Side-chain substitutions in a minibinder against an AraC-type DNA-binding protein

The target was an AraC-type DNA-binding protein from Asanoa hainanensis, or possibly one domain of it. The site was largely helical, with a stretch rich in leucine, valine and alanine beside a more polar, charged surface.

Target sequence: MESADQYSPDDAKGLAQVLVDLVVSVLAQFDAASDAQHRLLHLKALDFIENHLTDPGLTPEGVAAAQSVSLRYLQMLFREQGWTIAGLIRQRRLERCRRELCEDTFRRRSVAAIGARWGFGDAAAFSRAFKRAFGTPPGEYRQRHATR

Starting minibinder, 75 residues: SILFDKAKQLIKVLRKFIDSLPDSDELKKYKKQLREDKDELEELVEEGSDDNKKPIVEIFKKVFDVYIPIFIPIN

Backbone model:
Amino acid sequence: MESADQYSPDDAKGLAQVLVDLVVSVLAQFDAASDAQHRLLHLKALDFIENHLTDPGLTPEGVAAAQSVSLRYLQMLFREQGWTIAGLIRQRRLERCRRELCEDTFRRRSVAAIGARWGFGDAAAFSRAFKRAFGTPPGEYRQRHATR
Amino acid sequence: SILFDKAKQLIKVLRKFIDSLPDSDELKKYKKQLREDKDELEELVEEGSDDNKKPIVEIFKKVFDVYIPIFIPIN
Repeated sequence: MESADQYSPDDAKGLAQVLVDLVVSVLAQFDAASDAQHRLLHLKALDFIENHLTDPGLTPEGVAAAQSVSLRYLQMLFREQGWTIAGLIRQRRLERCRRELCEDTFRRRSVAAIGARWGFGDAAAFSRAFKRAFGTPPGEYRQRHATR
Repeated sequence: SILFDKAKQLIKVLRKFIDSLPDSDELKKYKKQLREDKDELEELVEEGSDDNKKPIVEIFKKVFDVYIPIFIPIN
């Protein structure tokens, strides 16, 4: 349990979580609109995905279990936003790859190594998925957008 | 009532949350608006009337719909 009197980056995250939980509990109890509960559940699922992107065991089933809801219900919420859960996991992994491709710290890593770090074991498949998502192959993307 | 107790908790959490936010020109307007809504919530709770329950719930809803997306982005 985190101390309420300490304001580190982790404590700021804890305070935000307390705020969200408090607001959602009140709206669930005192507001007829279920939209707030759906938005919170979607946001919590997104946060879980973001924090587990490198975990090869990350699956839509695991995301739903972590939120204590059925996969069918969570998938319905994601489809309302235009996504499958699996598709969103892939998109978020591609975004992390894109970010690392633009950082000087990772300049010497191969494109394939960056893809593999985020769960793309097939370099050709990674390149095609990246191009589909961002319009250019990852090597070309790095050349165009690298610092300096 | 339970709602008024939760509103008191929100006031305490919001006070700490606002203090934790950076002082930037970009966020200054939203911090001011959030502080004003917190002050309104304090007034509604202090009055304690059952007629204030609806406005209290609307402030909770505004925190969820307006301020959380601004200050607590997930993506």

All structures and effects on binding described here were predicted computationally, and none was measured at the bench.

The starting binder laid helices 1 and 3 against the target's hydrophobic stretch from Leu15 to Phe30, with salt bridges from binder Lys61 to target Asp31 and from binder Asp65 to target Arg39. Each round modified the best design so far and was compared with it, and only improvements were carried forward.

In round 1, L14Y ranked worse. Binder Leu14, in helix 1, had rested against target Leu19. The variant could not be placed reliably, but the larger, more polar tyrosine may have fitted this hydrophobic spot poorly.

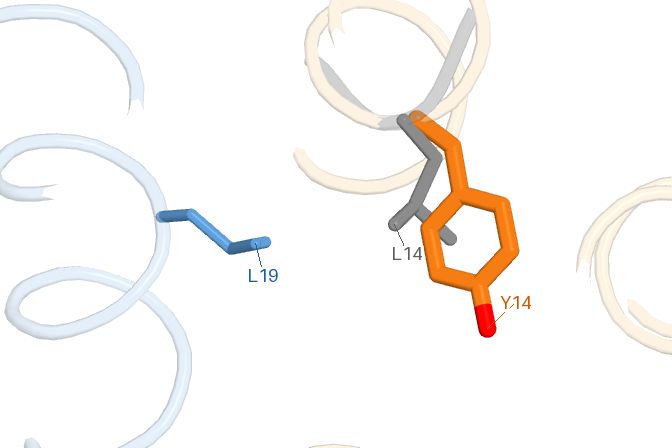
L14Y near target Leu19, overlaid on the earlier pose, with the old side chain gray, the new one orange and the target blue. Each close-up shows one of several predicted models, with close polar atoms joined by dashes; the discussion ignores those that don't recur across predictions.

Round 2 tested K16L, which was predicted to be tolerated without benefit. Lysine and leucine at this helix 1 position both lay against target Leu15, suggesting that the aliphatic part of lysine already supplied the useful contact.

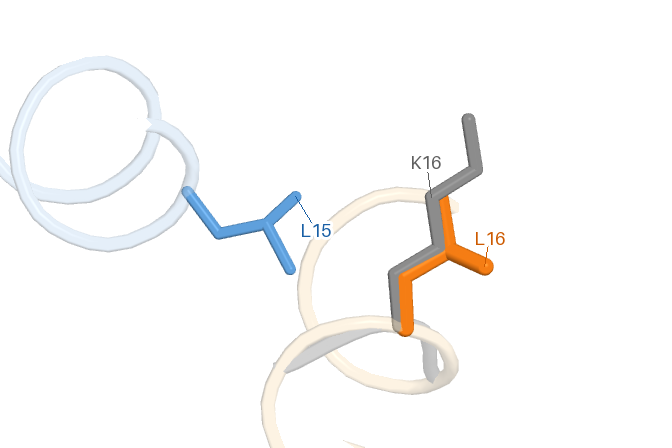
K16L beside target Leu15, with the old binder superimposed on the new pose.

With F17K + F60V in round 3, predicted affinity decreased sharply. Binder Phe17 had covered target Leu19, and binder Phe60, in helix 3, had spanned target Val23, Val26 and Leu27. No dependable pose emerged. Adding a charge at one position and shrinking the other probably disrupted hydrophobic packing, although their effects could not be separated.

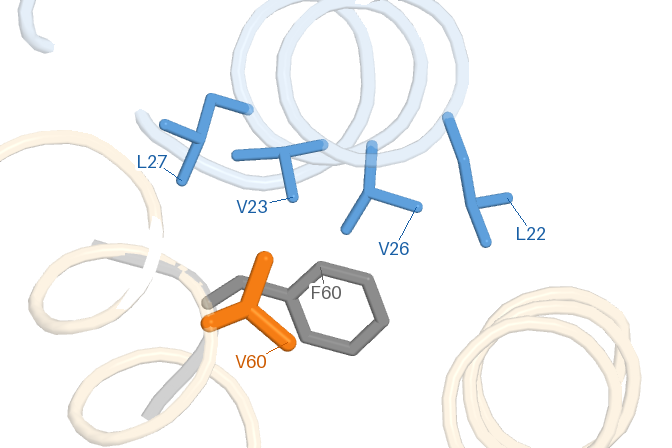
F60V overlaid on the earlier pose, with target Leu22, Val23, Val26 and Leu27.

V13I, in round 4, left the ranking about the same. The isoleucine kept the helix 1 contacts with target Val18 and Leu19 and also reached Leu22. Binder Gln9 lost its own contact with that leucine, so the changes may have cancelled.

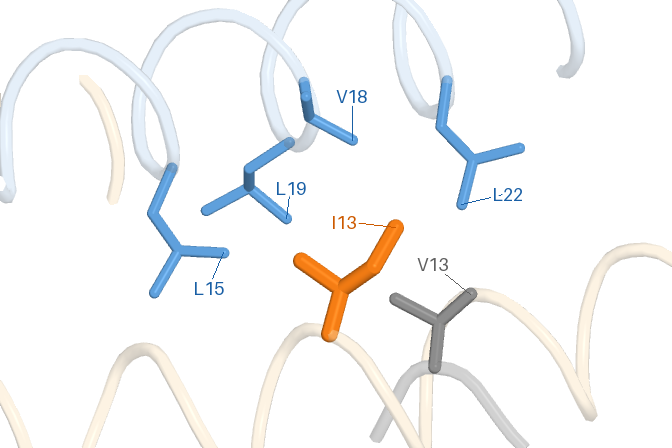
V13I among target Leu15, Val18, Leu19 and Leu22.

Round 5 introduced S20A + F71Y, and predicted affinity increased. In helix 1, binder Ser20 had only grazed target Leu15, whereas alanine sat against target Ala12. In helix 3, binder Phe71 had lacked a consistent partner, whereas tyrosine met target Ala12 and Ala16. The pose shifted, bringing binder Phe17 onto target Leu15 and moving binder Ile72 from target Ala16 to Leu43. Better coverage of the small nonpolar residues may have helped, but neither substitution could be credited alone. Both were carried forward.

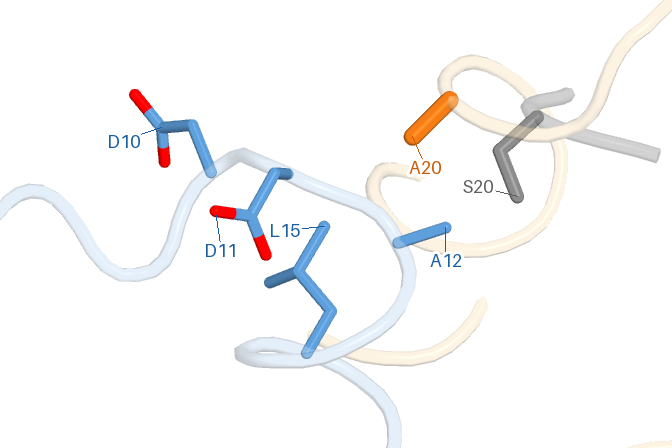
S20A with target Asp10, Asp11, Ala12 and Leu15.

In round 6, L10K was predicted to be severely damaging. Binder Leu10 had joined helix 1 to target Leu22, and the variant had no trustworthy placement. The likely cost was burying a charged amine in a leucine-to-leucine contact.

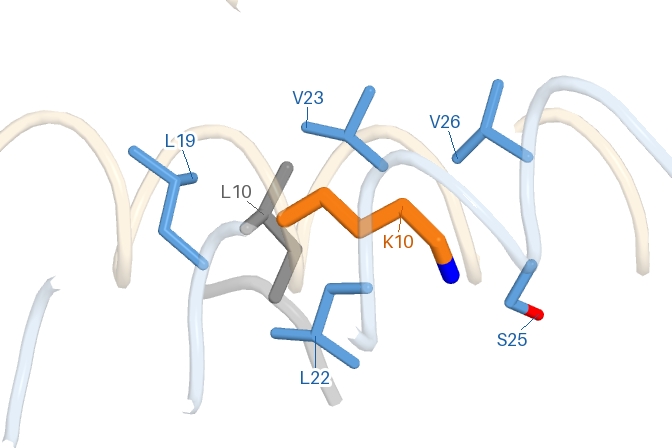
L10K near target Leu19, Leu22, Val23 and Val26.

V57T + F64N ranked far worse in round 7. Binder Val57 had been marginal to the interface, but Phe64, also in helix 3, had nestled among target Val23, Val24, Leu27, Ala36, Arg39 and Leu40. Loss of that ring was the more plausible cause, although the paired change and an uncertain pose left this unproven.

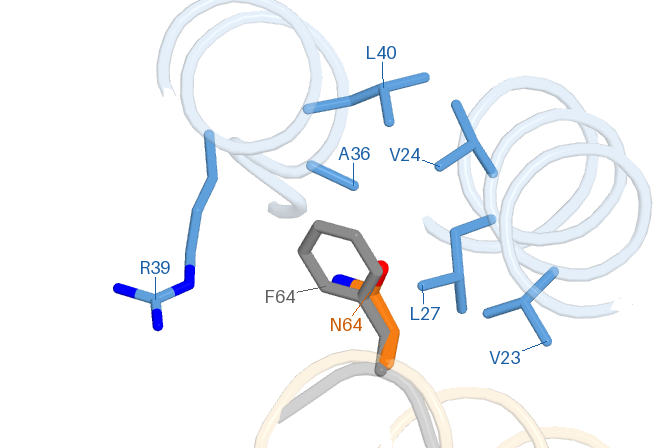
F64N overlaid on the earlier pose, with target Val23, Val24, Leu27, Ala36, Arg39 and Leu40.

Round 8 brought P69K, which was predicted to be advantageous. Binder Pro69 had made no stable target contact, and the lysine only brushed target Gln81. The pose shifted, however: binder Leu3, Lys61 and Tyr67 gained contacts with target Val26, Arg39 and Val20, respectively, while binder Val63, Phe64 and Ile68 lost those with target Val23, Val24 and Val20. Proline cannot donate a backbone hydrogen bond, so removing it may have let helix 3 settle more favorably. The substitution joined the best design so far.

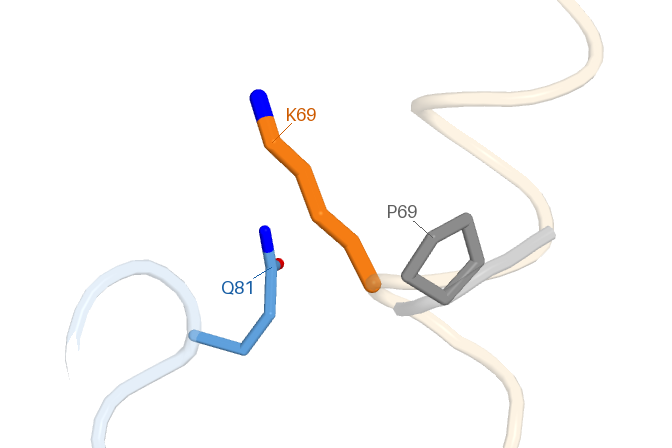
P69K near target Gln81, with the old binder superimposed on the new pose.

Round 9 repeated V13I on this new background, with essentially no change in predicted affinity. Both side chains touched target Val18 and Leu19. Elsewhere, binder Tyr71 gained target Leu43 and binder Leu3 lost target Val26. The extra methylene again appeared to fit without adding much.

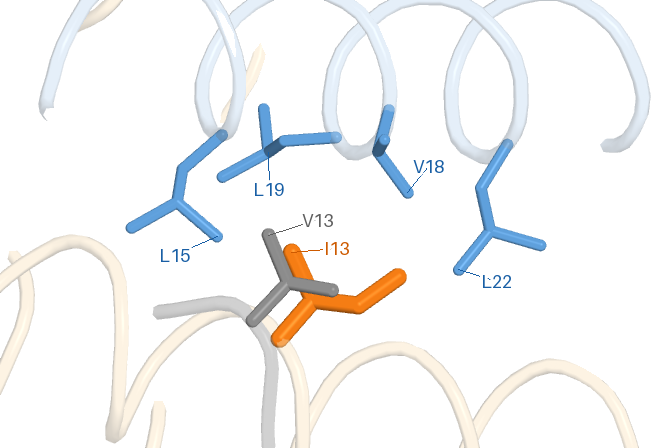
V13I alongside target Leu15, Val18, Leu19 and Leu22.

In round 10, K6Q + F17D caused a large decrease in predicted affinity. Binder Lys6, in helix 1, had lain across target Leu22 and Val26 and hydrogen-bonded to Ser25, while binder Phe17 had covered target Leu15, Ala16 and Leu19. The variant gave no reliable complex. A carboxylate would suit that nonpolar patch poorly, though losing the lysine contacts may also have contributed.

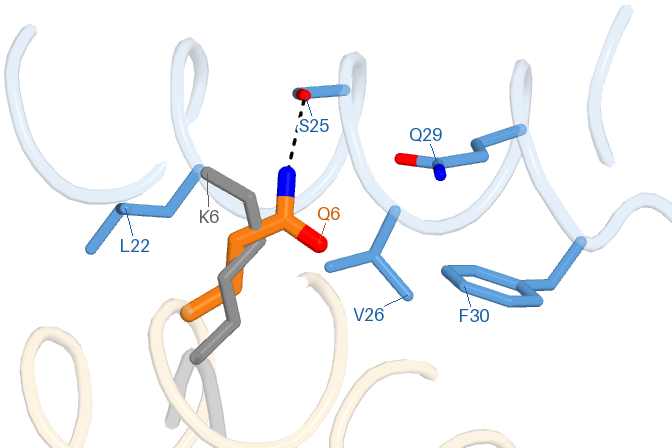
K6Q with target Leu22, Ser25, Val26, Gln29 and Phe30.

D65W ranked worse in round 11. Binder Asp65, in helix 3, had formed a salt bridge with target Arg39. Tryptophan instead leaned on target Arg39 and Gln81, and binder Lys61 lost contact with the arginine. Aromatic bulk apparently did not compensate for the missing charge pair.

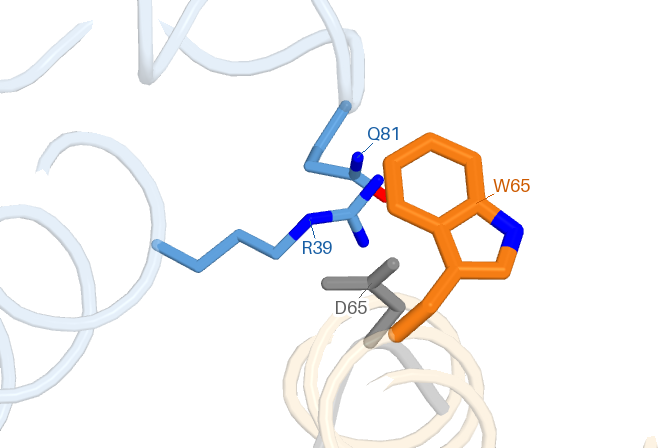
D65W beside target Arg39 and Gln81.

F64Q, in round 12, was predicted to be damaging. Binder Phe64 had contacted target Val23, Leu27, Arg39 and Leu43. Glutamine kept all but Leu27 and added hydrogen bonds to target Arg39, including its backbone. These bonds seemingly could not replace a large hydrophobic ring, perhaps because an amide must give up its bonds to water on burial.

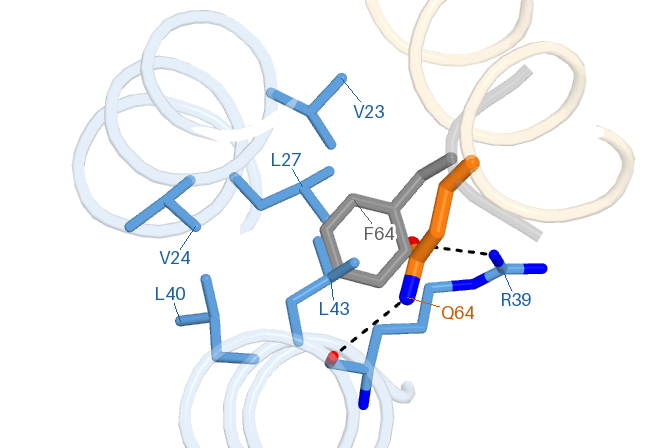
F64Q among target Val23, Val24, Leu27, Arg39, Leu40 and Leu43.

Round 13 returned to K16L, which ranked level with the best design so far. Either side chain again contacted target Leu15, and the lysine stayed.

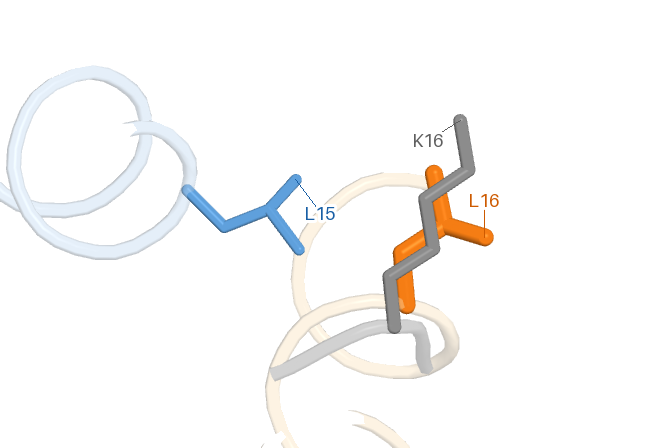
K16L next to target Leu15.

With Y71H in round 14, predicted affinity decreased. Binder Tyr71 by then lay against target Leu46 and Glu50, hydrogen-bonding to Asp47 and the Leu46 backbone. Histidine kept the bond to target Asp47 and touched Leu43 and Leu46, but lost the backbone bond and the Glu50 contact. The shorter ring probably could not span the same partners, although contacts of binder Lys61 and Phe64 also changed.

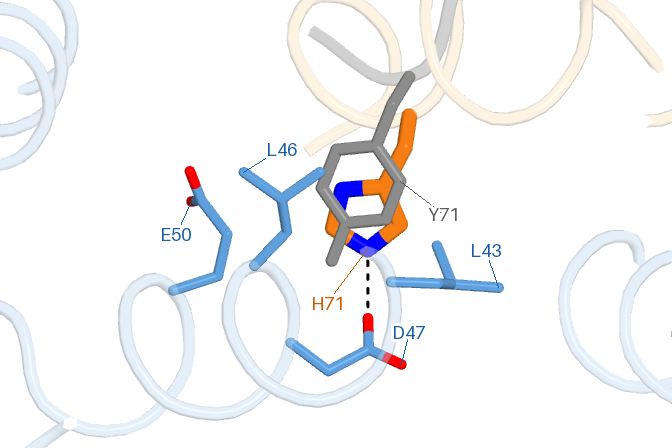
Y71H with target Leu43, Leu46, Asp47 and Glu50.

In round 15, Q9A was predicted to be neutral. Alanine preserved the helix 1 contact with target Leu22, suggesting that the glutamine amide contributed little.

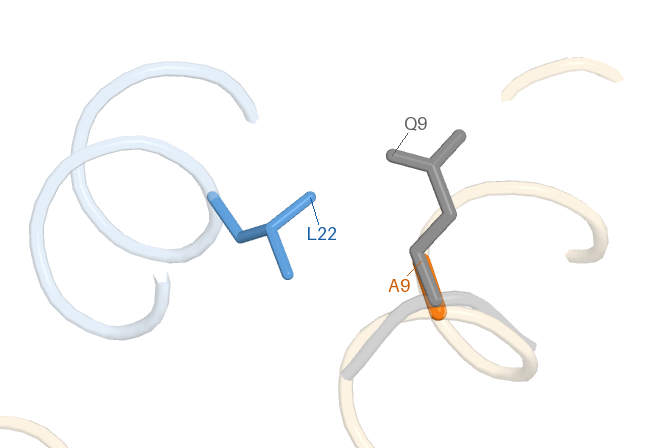
Q9A beside target Leu22.

Round 16 combined V57F + V63K in helix 3 and ranked far worse. The phenylalanine reached target Val26, Leu27 and Phe30, where valine had made only glancing contact. However, binder Lys63 gave up the valine's packing against target Leu19, binder Ile2 left target Phe30, and the salt bridge from binder Lys61 to target Asp31 disappeared. A charge facing the hydrophobic stretch, crowding by the new ring, or both could have been responsible.

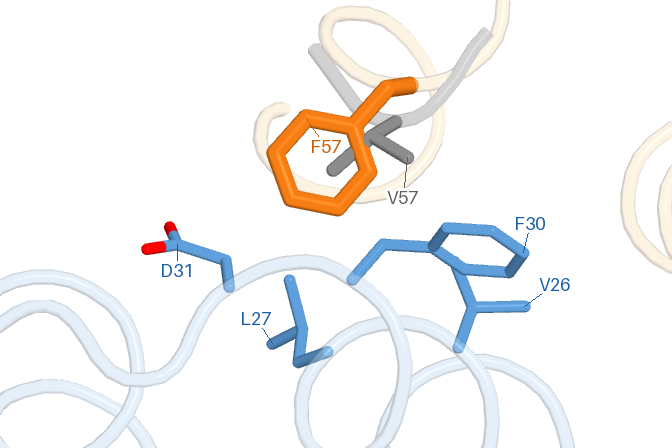
V57F near target Val26, Leu27, Phe30 and Asp31.

F17Y increased predicted affinity in round 17 and was retained. The tyrosine preserved the ring's contacts with target Leu15, Ala16 and Leu19 and extended to Ala12. Among other adjustments, binder Phe64 exchanged target Leu27 for Val20, and binder Tyr71 gained target Leu43. Unlike the charged residues tried here in paired substitutions, tyrosine probably kept the aromatic packing while lengthening its reach.

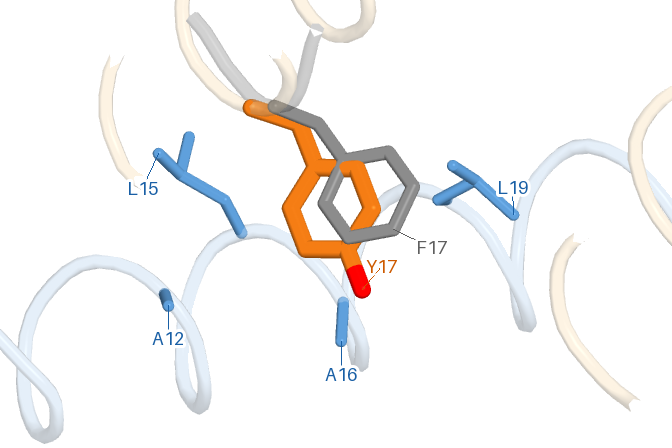
F17Y with target Ala12, Leu15, Ala16 and Leu19.

In round 18, A20I ranked worse. Binder Ala20 had touched only target Ala12, whereas isoleucine also met target Tyr7, Asp11 and Leu15. The broader contact did not explain the decline, though a branched hydrophobic group may have crowded this spot or shielded the aspartate from water.

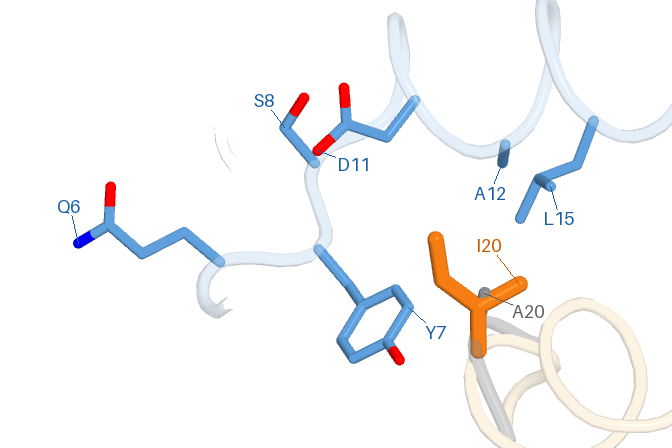
A20I among target Tyr7, Asp11, Ala12 and Leu15.

The best design overall came from round 17 and carried F17Y + S20A + P69K + F71Y. It ranked far better than the starting binder, and its interface was predicted with confidence.

Final sequence: SILFDKAKQLIKVLRKYIDALPDSDELKKYKKQLREDKDELEELVEEGSDDNKKPIVEIFKKVFDVYIKIYIPIN

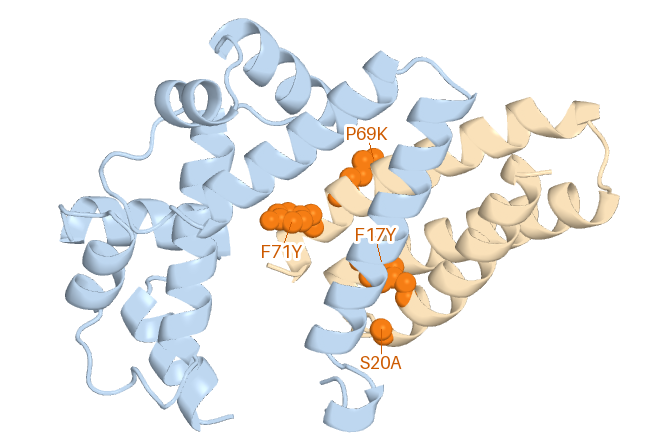
The final complex, with the target pale blue, the binder pale orange and side chains that differ from the start as orange spheres.

Taken together, the predictions favored a binder that covered the target's Ala12 to Phe30 stretch with nonpolar and aromatic side chains. On binder helix 1, this meant leucine at position 10, tyrosine at 17 and a small residue at 20, with leucine preferred to tyrosine at 14. Positions 9, 13 and 16 accepted the nonpolar replacements tried. On helix 3, it meant phenylalanine at 64 and, on evidence from paired substitutions only, probably phenylalanine at 60 and valine at 63. At the polar margin, the favored design had binder Lys61 paired with target Asp31 and Asp35, binder Asp65 with target Arg39, and binder Tyr71 hydrogen-bonded to target Asp47, with lysine replacing the helical proline at 69. The predictions disfavored charges in the hydrophobic core of the interface, polar amides at binder position 64, and extra bulk at 20 or 65, even when it made new contacts.